# Mutating a nanobody against BamE

The target is outer membrane protein assembly factor BamE from Candidatus Nitrohelix vancouverensis: MCLALVLCLGLAACGTTGQKFDENLFGSIENGKTTQKEILDMFGPPYQKGLENGDFIWVYEYNKYNLLSGNVSKDLHISFDRDGIVKSHQFMSN

The binder starts as this nanobody: EVQLVESGGGVVQPGGSLRLSCVASRITYRLEAMAWYRQTPGNQRDWLATIFDDGRTVYADSVKGRFTVSRDNAKNTVYLQMNSLRPEDTALYYCRDFQRNYWGQGTLVTVSS

The site spans helical target residues from Asn24 to Met42, plus nearby loop residues, and mixes acidic side chains with nonpolar Leu25 and Met42. The binder meets it with its three CDR loops and framework residues Tyr37 and Trp47. Numbering is sequential, not an antibody scheme. Every structure and every gain or loss here is computed, not measured.

## Phe52→Tyr, Arg96→Ser, Gln99→Gly

Problem: What happens when these CDR2 and CDR3 mutations come together?

Solution: Predicted affinity falls sharply. Originally, Phe52 rests against target Glu38 and Met42, Arg96 forms a salt bridge with target Asp22, and Gln99 grazes target Asp41. The mutant cannot be placed reliably, so its contacts are unknown.

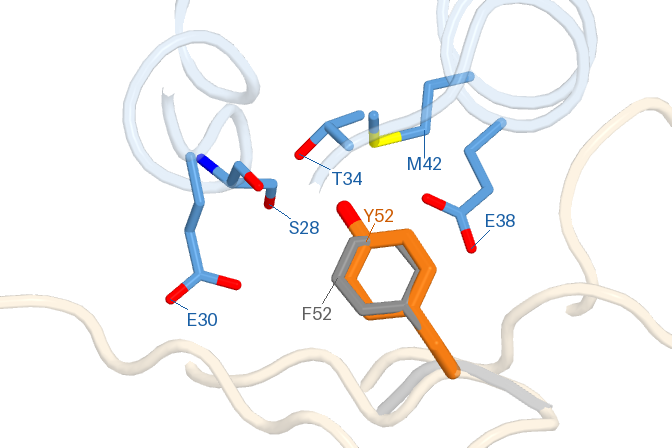
Phe52→Tyr overlaid on the earlier pose, with the old side chain gray, the new one orange, and target residues including Glu38 and Met42 blue. Here and below, any dashes link polar atoms that lie close in one sampled model; a bond that most other predictions lack is treated as absent in the text.

## Phe98→Trp

Problem: How does a larger ring fare in CDR3?

Solution: The modelled interaction gets much weaker. Phe98 lies against target Leu25 and Met42. Tryptophan may be too bulky there, though no dependable pose confirms this.

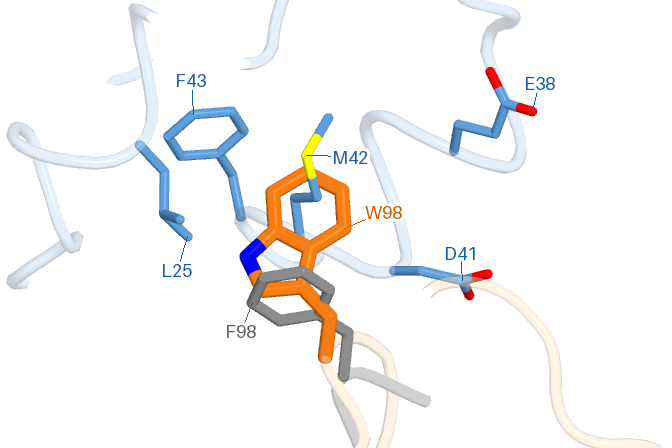
Phe98→Trp on the earlier pose, near target Leu25 and Met42.

## Phe52→Leu, Arg56→Leu

Problem: What if both CDR2 positions become leucine?

Solution: This is a far poorer predicted binder. It gives up the ring against target Met42 and Arg56's salt bridges to target Glu30 and Glu38. Either loss could matter, and where the leucines sit is uncertain.

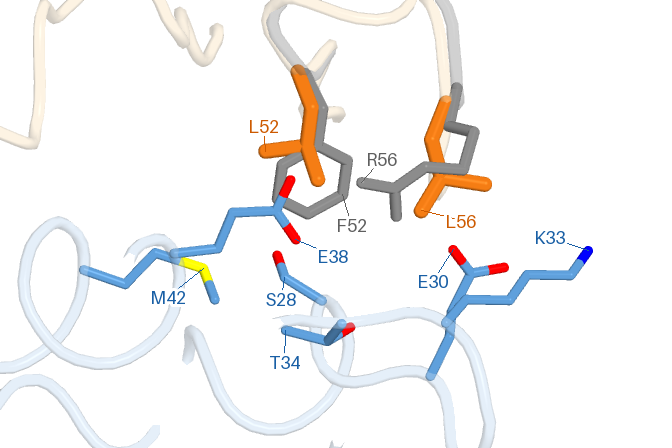
Phe52→Leu and Arg56→Leu on the earlier pose, near target Glu30, Glu38 and Met42.

## Phe52→Thr, Asp53→Gly, Val58→Leu

Problem: How does this reshaping of CDR2 turn out?

Solution: By the model, binding is far less likely. Removing Asp53 should ease repulsion from target Glu38, but Phe52's ring also goes, and Val58, against target Ser28 and Glu30, grows. No clear pose emerges.

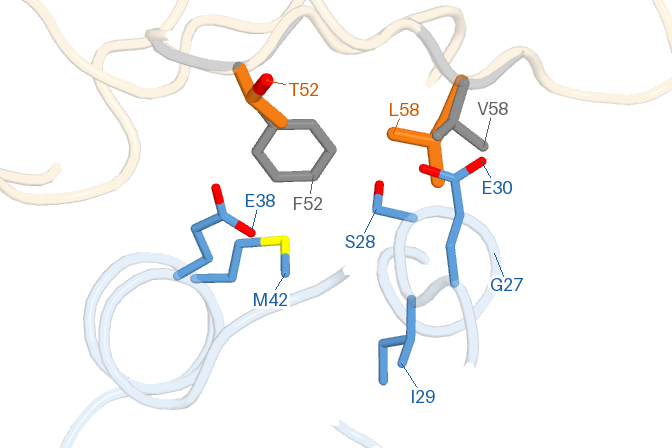
Phe52→Thr and Val58→Leu on the earlier pose, near target Ser28, Glu30 and Met42.

## Gln99→Arg

Problem: What does an added positive charge in CDR3 do?

Solution: Predicted affinity rises, making this the best design so far. Glutamine only brushes target Asp41, whereas arginine settles against it. Fuller contact with an acidic residue plausibly outweighs the like charge of nearby target Lys37. Arg99 carries forward.

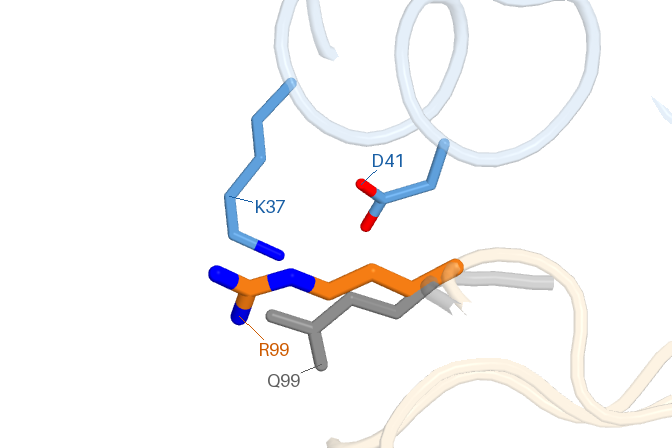
Gln99→Arg beside target Lys37 and Asp41.

## Thr50→Gln

Problem: Does a longer polar side chain suit this CDR2 position?

Solution: The modelled interaction gets weaker. Thr50 hydrogen-bonds to target Ser28. Glutamine may overshoot that partner, although its placement is unreliable.

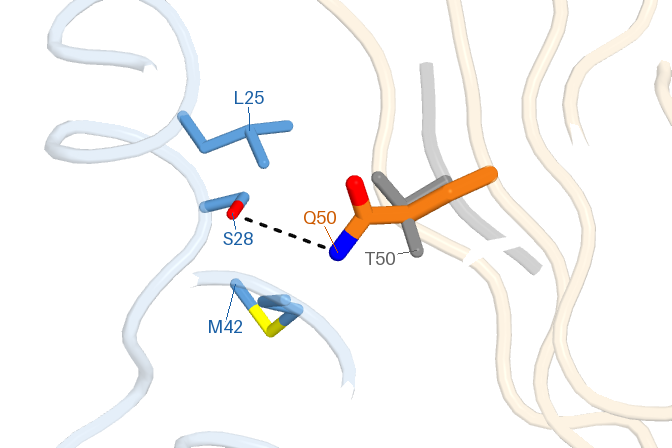
Thr50→Gln near target Leu25, Ser28 and Met42.

## Phe52→Leu

Problem: What does this CDR2 leucine do alone?

Solution: Predicted affinity drops steeply, with no trustworthy pose. Leucine is nonpolar too, so contact with target Glu38 and Met42 probably depends on phenylalanine's size and flatness.

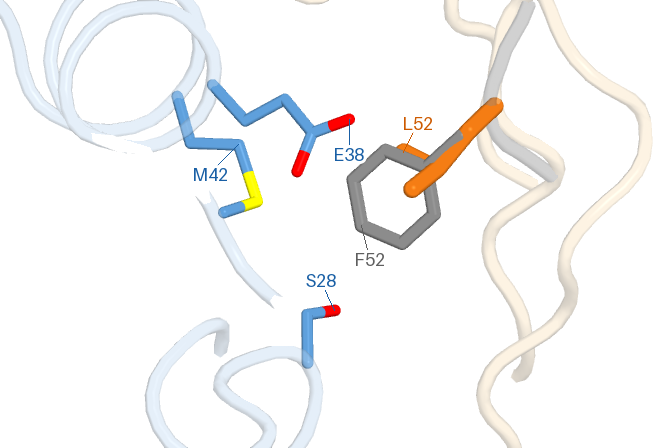
Phe52→Leu on the earlier pose, near target Glu38 and Met42.

## Thr50→Tyr, Arg56→Gln, Arg96→Ser

Problem: What follows from adding a ring and neutralizing arginines in CDR2 and CDR3?

Solution: The mutant is a much poorer predicted binder. It forfeits salt bridges to target Glu38 and Asp22 and replaces the small hydrogen-bond partner of target Ser28. Its pose is unresolved, and no single mutation can be blamed.

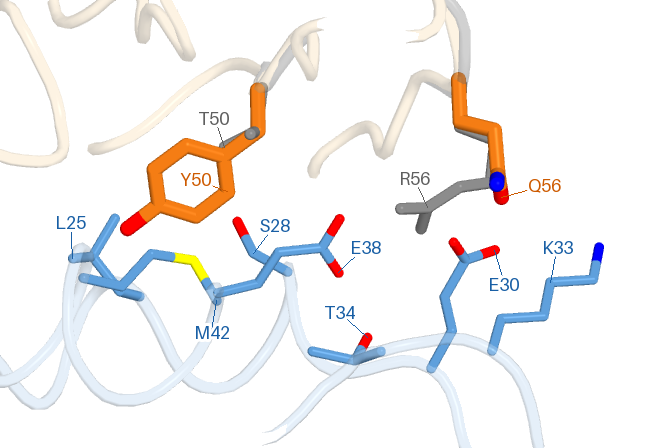
Thr50→Tyr and Arg56→Gln on the earlier pose, near target Ser28 and Glu38.

## Phe52→Tyr

Problem: What if the CDR2 ring simply gains a hydroxyl?

Solution: The modelled interaction weakens greatly. The hydroxyl may crowd target Glu38 and Met42, where phenylalanine sits, or be costly to bury. Without a reliable pose, both ideas remain inferences.

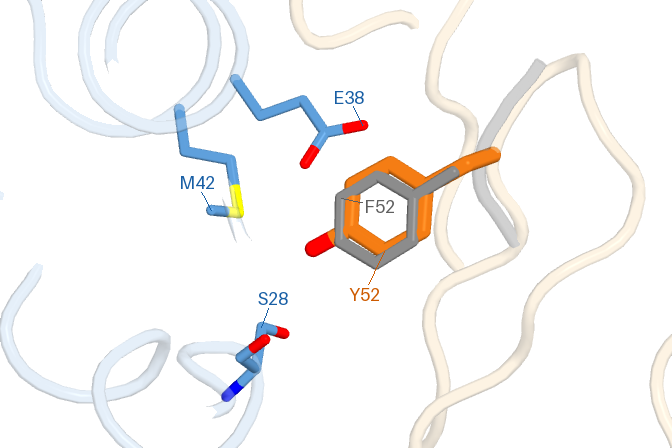
Phe52→Tyr on the earlier pose, near target Ser28, Glu38 and Met42.

## Thr50→Asp, Phe52→Ile, Val58→Ile

Problem: How do an acid and two isoleucines fare in CDR2?

Solution: Binding becomes much less likely, by the model. The replaced residues contact target Ser28, Glu30, Glu38 and Met42; the new contacts are uncertain. Losing Phe52 could suffice, and extra negative charge may suit this acidic site poorly.

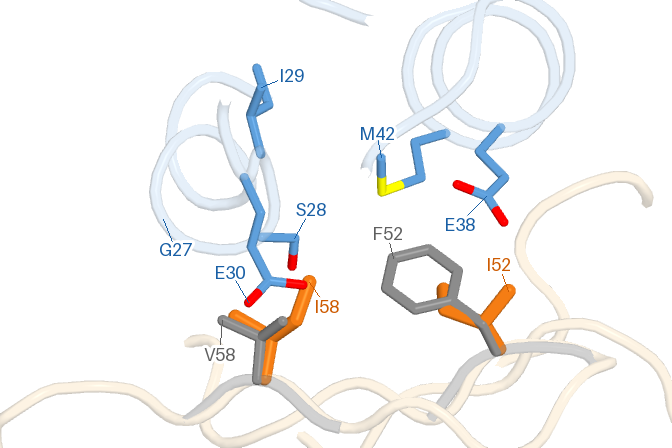
Phe52→Ile and Val58→Ile on the earlier pose, near target Ser28, Glu30 and Met42.

## Thr50→Ser, Arg56→His, Arg96→Tyr

Problem: Can serine and two rings stand in at these CDR2 and CDR3 positions?

Solution: Predicted affinity falls a long way. Serine retains a hydroxyl for target Ser28, but mostly neutral histidine and tyrosine are unlikely to replace the salt bridges to target Glu38 and Asp22. The model settles on no convincing arrangement.

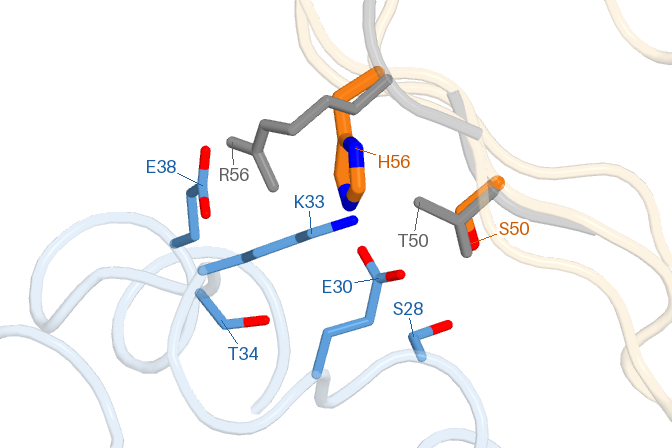
Thr50→Ser and Arg56→His on the earlier pose, near target Ser28 and Glu38.

## Asp54→Ser, Phe98→Leu

Problem: What if CDR2 loses an acid and CDR3 a ring?

Solution: The modelled interaction gets stronger, and both mutations join the best design so far. Asp54 has no steady contact, while Ser54 grazes target Glu38. Leu98 keeps target Leu25 but releases Asp41 and Met42.

Elsewhere, binder Asp53 replaces binder Glu32 in a salt bridge with target Lys37, though it also nears the like charge of target Asp41. Binder Ala33 now meets that same Asp41, Arg99 leaves target Lys37, and Trp47 loses target Leu25. Better charge matching may explain the gain, but neither mutation is tested alone.

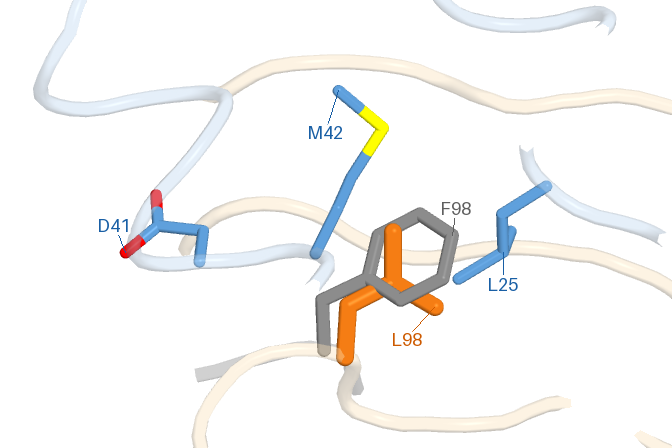
Phe98→Leu near target Leu25, Asp41 and Met42.

## Arg96→Tyr

Problem: What does this CDR3 tyrosine do by itself?

Solution: It makes a poorer predicted binder. Arginine's salt bridge with target Asp22 gives way to a glancing touch, suggesting that the charge matters here.

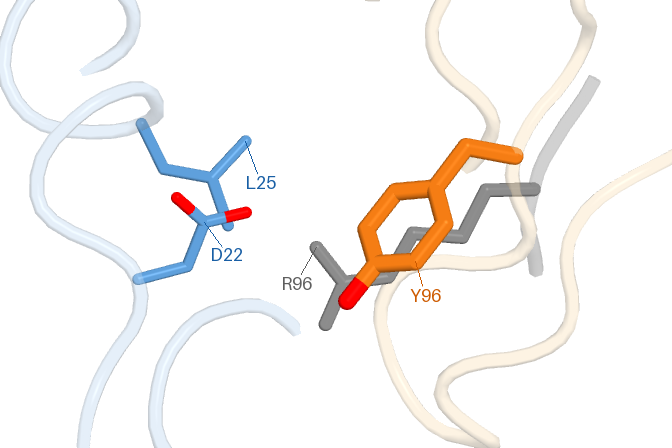
Arg96→Tyr beside target Asp22 and Leu25.

## Phe52→Asn

Problem: Does a small amide suit the current CDR2?

Solution: Predicted affinity plunges. Asparagine presumably cannot cover target Glu38 and Met42 as the ring does, though its position is uncertain.

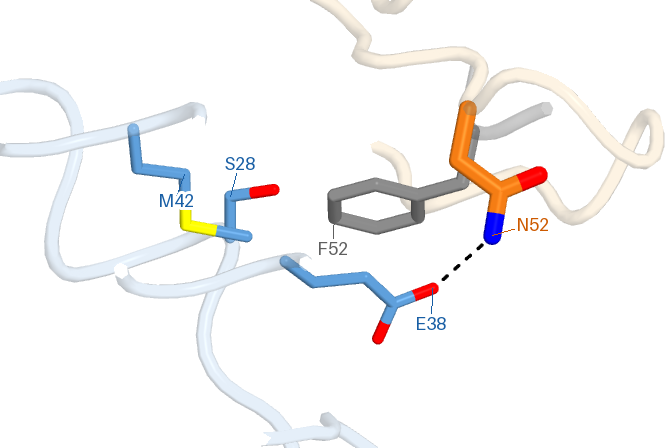
Phe52→Asn near target Ser28, Glu38 and Met42.

## Ala33→Asn, Asp53→Glu, Val58→Ala

Problem: What comes of resizing these CDR1 and CDR2 side chains?

Solution: The mutant is a better predicted binder and becomes the best design so far. Asn33 hydrogen-bonds to target Asp41, where alanine merely rests. Glu53 only skims target Lys37, losing the salt bridge, and Ala58 keeps target Ser28 but not Glu30.

Binder Trp47, Thr50 and Leu98 gain packing against target Leu25, Ser28 and Asp41, respectively. Meanwhile, Arg56 loses its salt bridge to target Glu30, Trp47 its hydrogen bond to target Ser28, and Arg99 its backbone hydrogen bond to target Asp41. The new bond and packing may outweigh these losses, but credit belongs to the combination.

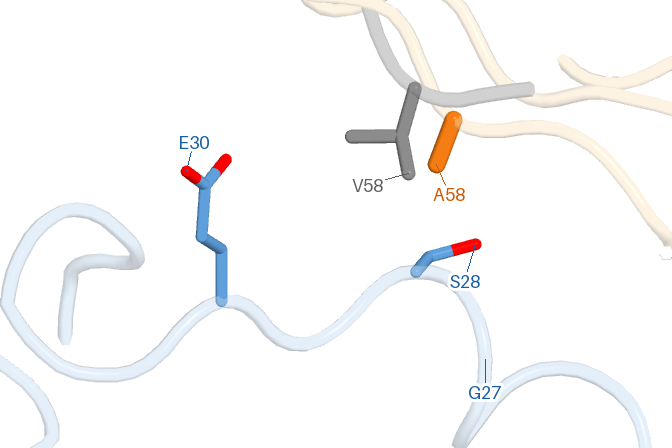
Val58→Ala beside target Gly27, Ser28 and Glu30.

## Asn33→Gly, Arg99→Leu

Problem: What if these polar CDR1 and CDR3 side chains go?

Solution: By the model, the mutant is less likely to bind. Gly33 scarcely reaches target Asp41, while Leu99 keeps contact with it and adds a backbone hydrogen bond. Arg56 gains bonds to target Glu30 and Thr34, and Phe52 meets target Ser28. Apparently these do not repay losing Asn33's hydrogen bond and Arg99's charge.

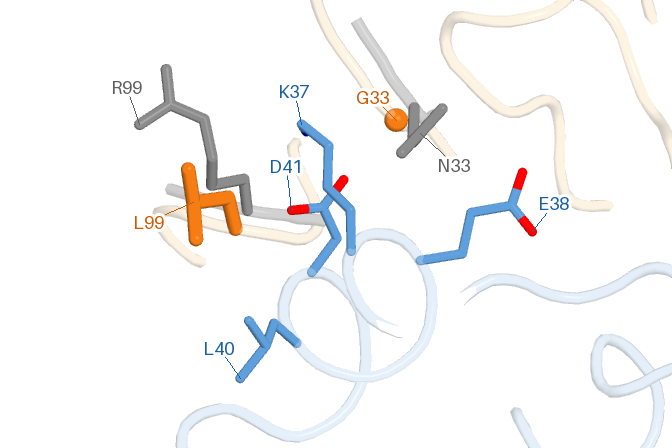
Asn33→Gly and Arg99→Leu near target Lys37 and Asp41.

## Arg99→Tyr

Problem: How does an aromatic side chain fare here in CDR3?

Solution: Predicted affinity falls. Tyrosine lies against target Asp41, as arginine does, and adds a backbone hydrogen bond, so the contacts do not explain the decline. Lost charge attraction is one possibility.

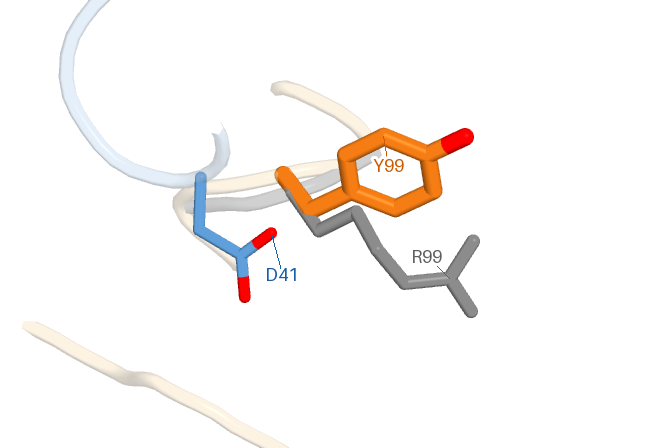
Arg99→Tyr beside target Asp41.

## What this target wants from a binder

The best design overall carries Ala33→Asn, Asp53→Glu, Asp54→Ser, Val58→Ala, Phe98→Leu and Gln99→Arg: EVQLVESGGGVVQPGGSLRLSCVASRITYRLENMAWYRQTPGNQRDWLATIFESGRTAYADSVKGRFTVSRDNAKNTVYLQMNSLRPEDTALYYCRDLRRNYWGQGTLVTVSS

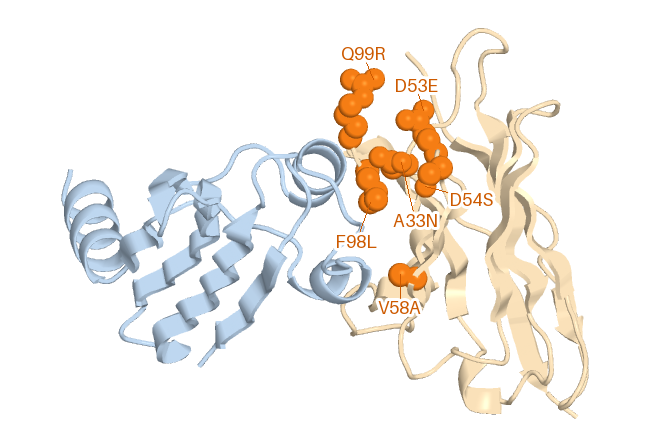
The final complex, with the target pale blue, the binder pale orange, and side chains that differ from the start as orange spheres.

This is a far better predicted binder than the start, with a moderately confident interface.

The predictions favor keeping binder Phe52 against target Glu38 and Met42, and short, polar Thr50 at target Ser28. They also favor arginines facing the target's acids: Arg96 at Asp22, Arg99 at Asp41 and probably Arg56 at Glu38, although Arg56 is never mutated alone. Framework Tyr37 hydrogen-bonds to target Asp22 and Trp47 covers the target helix around Leu25, but neither is varied.

Binder Leu98 is favored together with Ser54, and hydrogen-bonding Asn33 together with Glu53 and Ala58. The predictions argue against tryptophan at binder position 98, glutamine at 50, neutralizing the interface arginines, and replacing Phe52, even with tyrosine or leucine.